# Fitting a minibinder to the strands, loops and helix of a TcpQ domain protein

How does a small protein cover greasy side chains without stranding the polar groups between them? That is the problem at this site on a TcpQ domain-containing protein from Gammaproteobacteria. Leucines, prolines and aromatic rings lie beside amides, charges and strand backbone, and any polar group taken out of water needs a new partner.

Target sequence: MPQVWTAEVGSTLRDSVEEWAKKARWRVIWAQEDLNYPIKAPLHFEGSFQEAIEQLFPLYDNAPRSFVVNGSEGSQSVLYVAERKKK

The starting design, a 92-residue minibinder: MSKEEELKEAIKKLEKILKNVPALKPYKKYYNKFLKLIYKDSKKAKKKAFKYLKKFLNKVKELGLPNNHEDYIKKRVIAFVGGEEDVEELIN

A model of the two together, with the target as the first chain:
């Protein structure tokens, strides 16, 4: 059965991602400490942790500051979250 | 990218929003009515489709999502529906 991942009003994007990662035994590198958004409406995702991340971040594609997100699975699973740079 | 392909991408974005934002579930009926009408070969049907889309997107806006999905989606739907003369009428 697919897992369910939620983000709640009153939390933040970063807090939600870090909470999910802890449950999935992933580590998170959040490269820009000042890049975060409050959760303004409850969000709901189904699937693996990776699938939830892949559904979550596109909701922020048109935000003023957006994200580059990369995951690496291996002996240690690491999620890297940084600001998308304009070129 | 063709206007139809751009509309398809906009619809994919609408479906993701509807899937991932449970507070929008009661308003799925507006989205469904939009889908039923947007592909009909009638200017009147397309205009009605756009009115239902606006009702749905107003609820998306009220929820305070951090992304300006409304502008992205409206532009693609307007481009699909017709010429720029008709676009001003639909926007208002």

Every structure and binding effect described here is computed, not measured. Each step applies one or more mutations to the best design so far, called the reference, and is judged against it. Mutations always belong to the binder.

## Helix 1 and the binder's loops

What does N20K/F80R, in helices 1 and 4, do?

Prediction: The pair is strongly disfavored by the calculation. Binder Asn20 hydrogen bonds to the backbone of target His44 through both its own backbone and its side chain, rests against Phe45 and hydrogen bonds to Gln55. Binder Phe80 has no lasting contact. The variant cannot be placed reliably on the target, and losing Asn20 is the likelier cause, though this step does not separate the mutations.

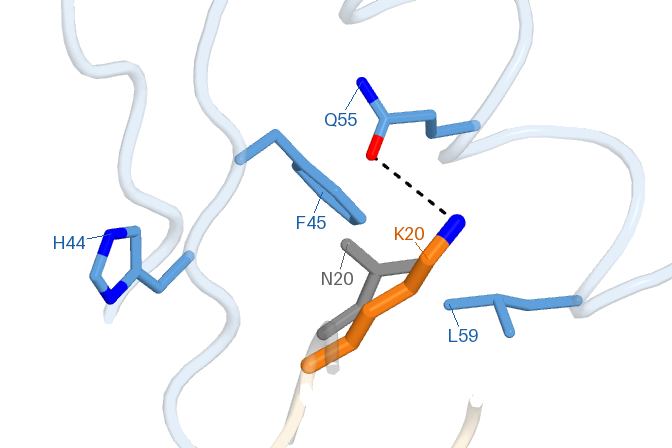
N20K, with the old side chain in gray, the new one in orange, and target His44, Phe45, Gln55 and Leu59 in blue. In every panel, a dashed line is a polar contact in that particular model; the discussion ignores those that don't recur across predictions.

How does L65V/N67S fare in the loop after helix 3?

Prediction: It comes out about level, and the reference stays. Binder Leu65 only grazes target Leu43, while Asn67 hydrogen bonds to the backbone of target Leu59 and leans on Asn62. Neither smaller replacement holds a contact, but binder Tyr72 now meets target Asn62, which may compensate.

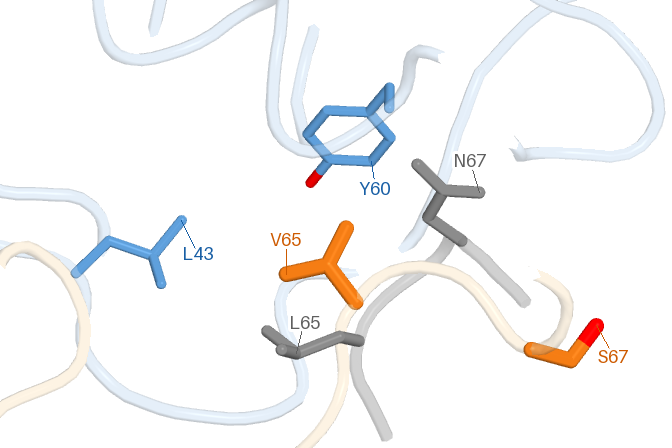
L65V/N67S near target Leu43 and Tyr60, with the old binder laid onto the new pose.

What happens when P22V/P66S replaces two loop prolines?

Prediction: The calculation heavily disfavors it. Binder Pro22 lies against target Leu43 and His44, and binder Pro66 against target Tyr60. Without them, no dependable complex emerges. Proline offers both a nonpolar ring and a stiff backbone, and either property could matter at either position.

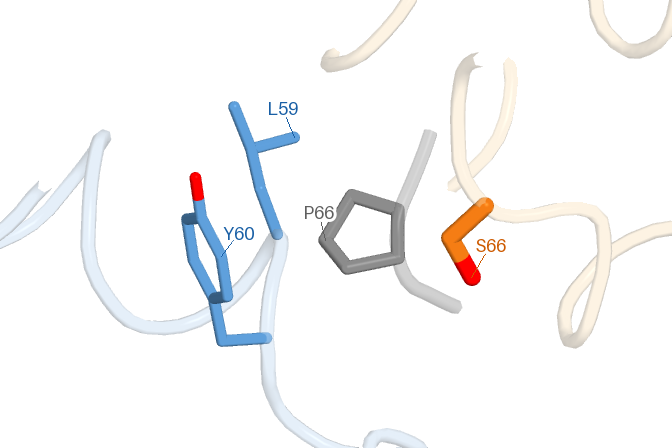
P66S beside target Leu59 and Tyr60, with the variant laid onto the earlier design's pose.

Does K13Q, which removes a charge from helix 1, make a difference?

Prediction: The calculation is indifferent, so lysine remains. Binder Lys13 merely brushes target Pro58 and Asn62 here, and Gln13 makes no persistent contact, so little changes at the interface.

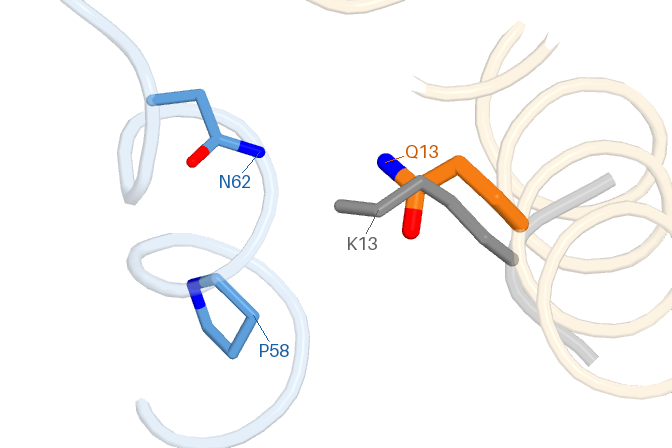
K13Q with target Pro58 and Asn62.

What about N20R on its own?

Prediction: Arginine is disfavored by a wide margin. Binder Asn20's network with target His44, Phe45 and Gln55 gives way to an uncertain placement. A long, charged side chain probably cannot stand in for a short amide so close to the target backbone.

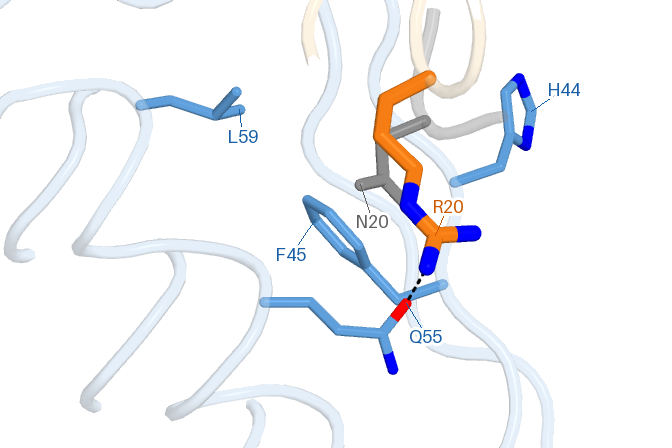
N20R among target His44, Phe45, Gln55 and Leu59.

And N20Q, which swaps one amide for another?

Prediction: This too is strongly disfavored, with no trustworthy binding geometry. Glutamine is just one methylene longer than asparagine, which suggests that the hydrogen bonding around target His44 and Gln55 depends on reach as well as chemistry.

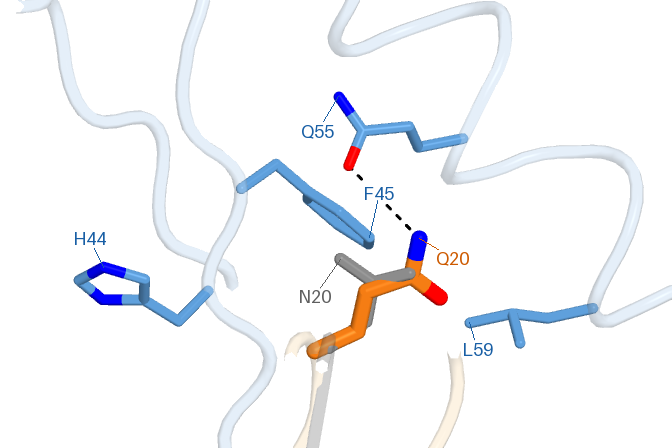
N20Q alongside target His44, Phe45, Gln55 and Leu59.

How do the loop mutations V21M/N68V compare?

Prediction: The calculation disfavors them. Binder Val21 sits lightly by target Pro42 and Leu43, and binder Asn68 by target Asn62, yet the variant has no reliable placement. Such faint contacts do not explain the result.

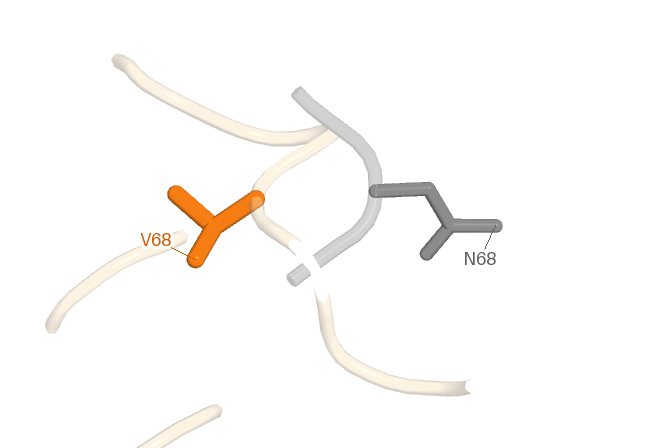
N68V with the variant laid onto the earlier design's pose and no target residue close enough to draw.

## Helix 3 and target Ala41

What comes of L63V, near the end of helix 3?

Prediction: Valine is favored by the calculation and joins the reference. Like leucine, it nestles against target Ala41. The gains lie elsewhere: binder Pro66 reaches target Ala63, and binder His69 hydrogen bonds to target Asn62. The shorter side chain may let the neighboring loop settle closer.

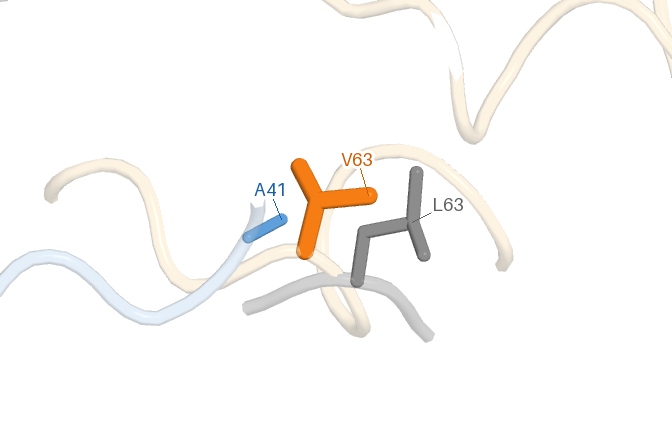
L63V next to target Ala41.

## Around target Pro58, Leu59 and Asn62

How does K13Q behave with Val63 in place?

Prediction: Now it is disfavored. In this reference, binder Lys13 forms a salt bridge with target Asp61 and a hydrogen bond with Asn62, whereas Gln13 only skims target Pro58 and Asn62. The same mutation can fare differently once its surroundings shift.

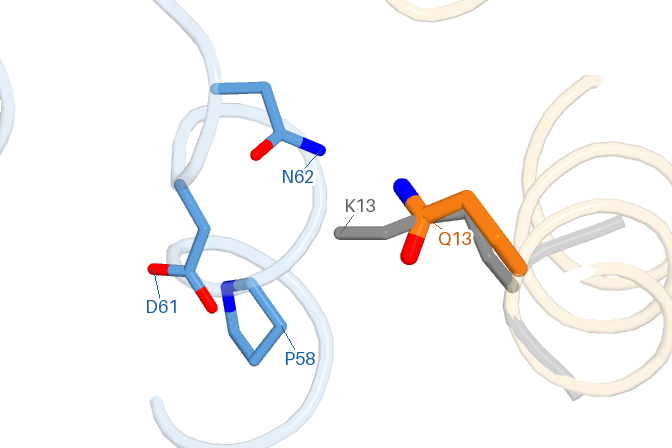
K13Q facing target Pro58, Asp61 and Asn62.

What if a loop mutation accompanies it, as K13Q/G64Q?

Prediction: The combination is disfavored by the calculation. Binder Gln64 lies along target Lys40, which glycine hardly reaches. However, Gln13 loses lysine's links to target Asp61 and Asn62, and binder His69 loses its hydrogen bond to Asn62. Since K13Q alone is already disfavored, this says little against Gln64.

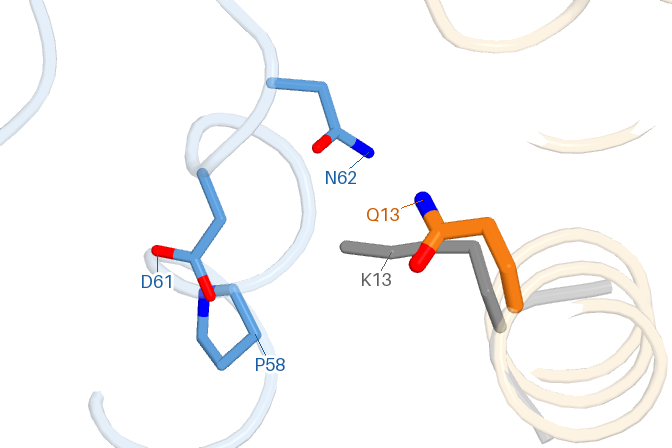
The K13Q mutation of this pair, with target Pro58, Asp61 and Asn62.

Where does K13R/N20Y, both in helix 1, leave the design?

Prediction: It is sharply disfavored. No credible complex is found, so the polar contacts of binder Lys13 and Asn20 have no clear successors. A bulky ring at position 20 is the natural suspect, given the other replacements there, and Arg13 cannot be judged separately.

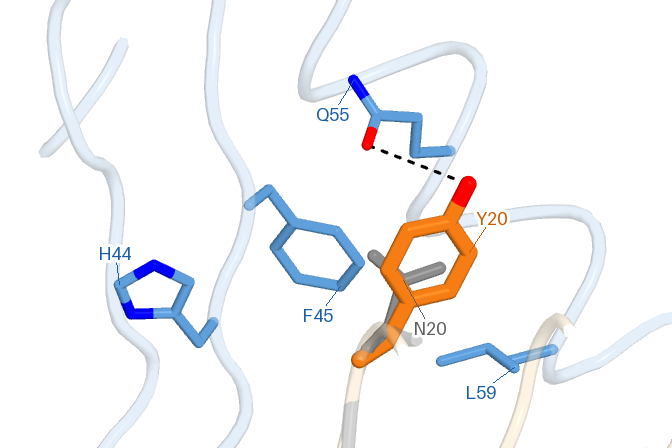
N20Y with target His44, Phe45, Gln55 and Leu59.

What is the effect of I17K, a helical turn from position 13?

Prediction: The calculation disfavors the lysine. It presses against target Leu59, which binder Ile17 only grazes, but binder Asn68 and His69 lose their hydrogen bonds with target Asn62. Putting a charge beside a leucine may cost more than the added contact returns.

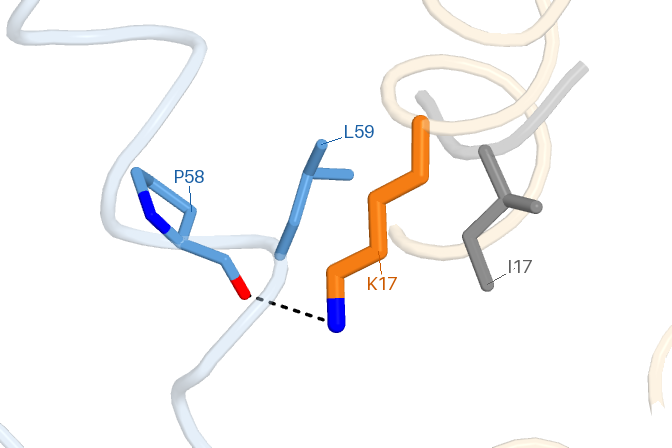
I17K by target Pro58 and Leu59.

Does H69N, in helix 4, shift the balance?

Prediction: It is neither favored nor disfavored, and histidine stays. Binder Asn69 keeps the hydrogen bond to the backbone of target Leu59, but gives up histidine's packing against Leu59 and Asn62 and its hydrogen bond to Asn62. Those contacts appear dispensable.

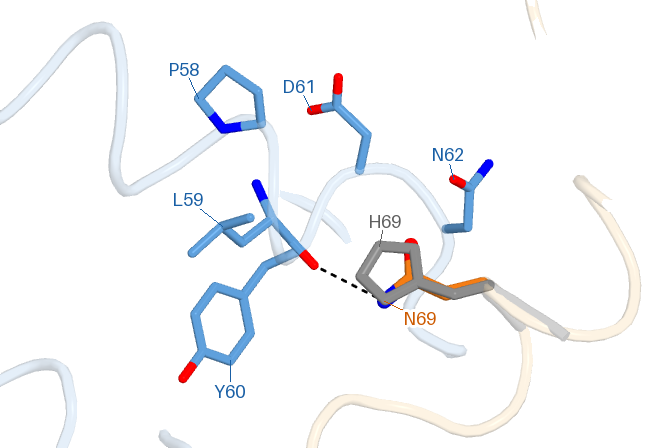
H69N beside the target stretch from Pro58 to Asn62.

How does a nonpolar side chain, K13L, do?

Prediction: The result is roughly a tie, leaving the reference unchanged. Binder Leu13 loses the salt bridge to target Asp61 and the hydrogen bond to Asn62, and just brushes Pro58 and Asn62. Glutamine does the same and is disfavored, so those lost bonds cannot be the whole explanation. Leucine's greater preference for helices might make up the difference.

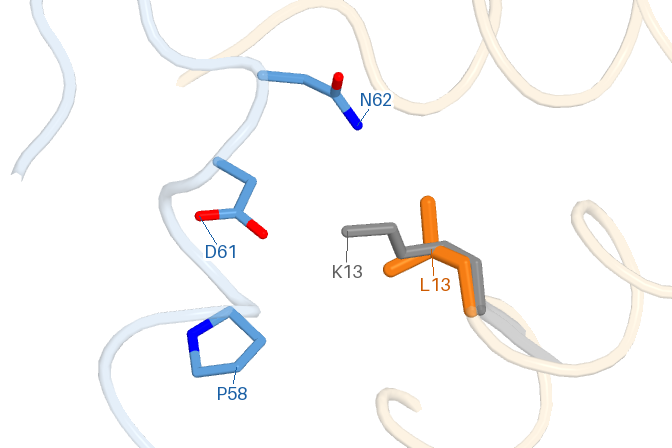
K13L near target Pro58, Asp61 and Asn62.

## The binder loop between target Lys40 and Pro64

What follows when G64Q/N67G moves the loop's glycine?

Prediction: The calculation strongly favors this pair, and both mutations are carried forward. Binder Gln64 turns a glancing contact with target Lys40 into packing. Binder Asn67 has no stable contact in the outgoing reference, while Gly67 lightly meets target Asn62, Ala63 and Pro64. The gain comes even though binder Asn68 and His69 lose hydrogen bonds with target Asn62, and Asn68 its packing there. Glycine may allow a better loop shape, but neither mutation is tested alone, so the credit is shared.

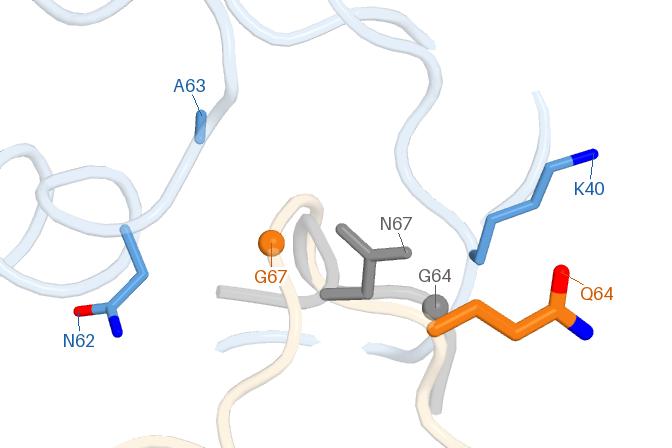
G64Q/N67G with target Lys40, Asn62 and Ala63.

## Helices 1 and 4 at target Asn62

How does K13Q fare alongside the altered loop?

Prediction: Glutamine is again disfavored. Binder Lys13's hydrogen bond to target Asn62 fades to a slight touch, and binder Tyr72 replaces His69 against that residue. This reference has no Lys13 salt bridge to lose, another sign that charge pairing is not the full story.

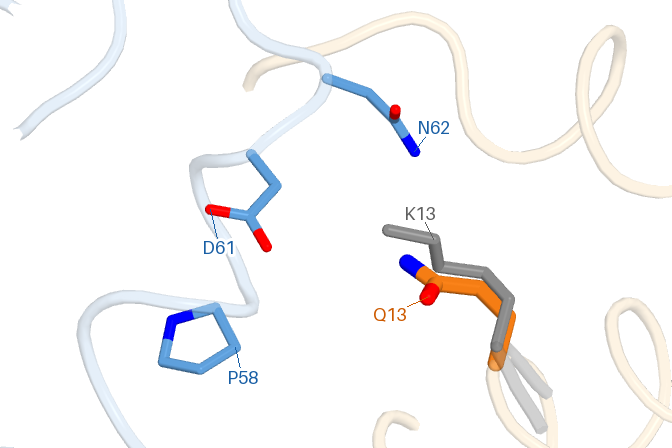
K13Q shown against target Pro58, Asp61 and Asn62.

What does H69V do in helix 4?

Prediction: Valine is favored by the calculation and enters the reference. It rests against target Asn62, as histidine does. Binder Tyr72 joins it there and binder Lys13 gains a hydrogen bond to the backbone of target Pro58, while binder Pro22 slips off target Leu43. A compact nonpolar side chain may help its neighbors settle, although the neutral H69N result comes from a different reference and is an imperfect comparison.

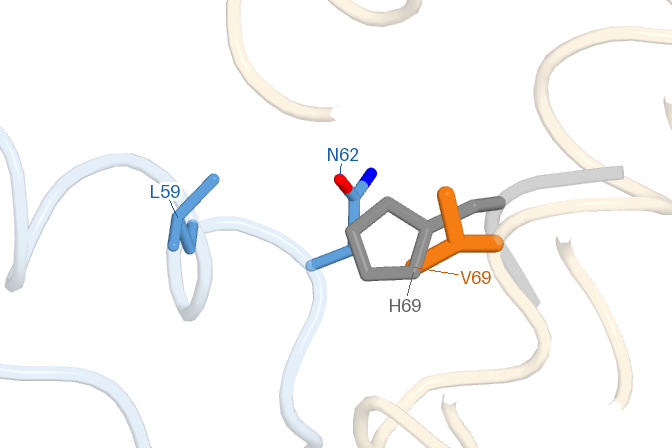
H69V with target Leu59 and Asn62.

## The interface as a whole

The best design carries L63V/G64Q/N67G/H69V. The calculation strongly favors it over the start, and its interface is predicted with confidence.

Final sequence: MSKEEELKEAIKKLEKILKNVPALKPYKKYYNKFLKLIYKDSKKAKKKAFKYLKKFLNKVKEVQLPGNVEDYIKKRVIAFVGGEEDVEELIN

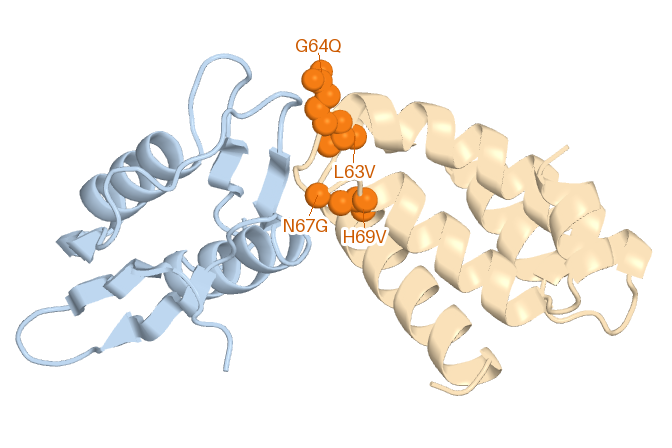
The final complex, with the target in pale blue, the binder in pale orange and side chains that differ from the start as orange spheres.

Above all, the predictions favor asparagine at binder position 20, where a short amide meets target His44, Phe45 and Gln55. Every variant with a longer side chain there is strongly disfavored. They also favor keeping binder Pro22 against target His44 and binder Pro66 against target Tyr37, Tyr60 and Ala63, though these prolines are only tested together.

From helix 3 onward, the preferred surface relies on packing: a small hydrophobic Val63 at target Ala41, Gln64 along target Lys40 paired with a flexible Gly67, and nonpolar Leu65 over target Leu59 and Tyr60. Compact Val69 and aromatic Tyr72 of the binder flank target Asn62. On helix 1, Lys16 rests on target Pro58 and Lys13 hydrogen bonds to target Pro58 and Asn62, although leucine is tolerated at 13 in an earlier reference.

The predictions argue against glutamine at 13 once Val63 is present, lysine at 17, and the V21M/N68V pair. They also distinguish between hydrogen bonds: several around target Asn62 can be traded away, while those made by binder Asn20 persist in every favored design.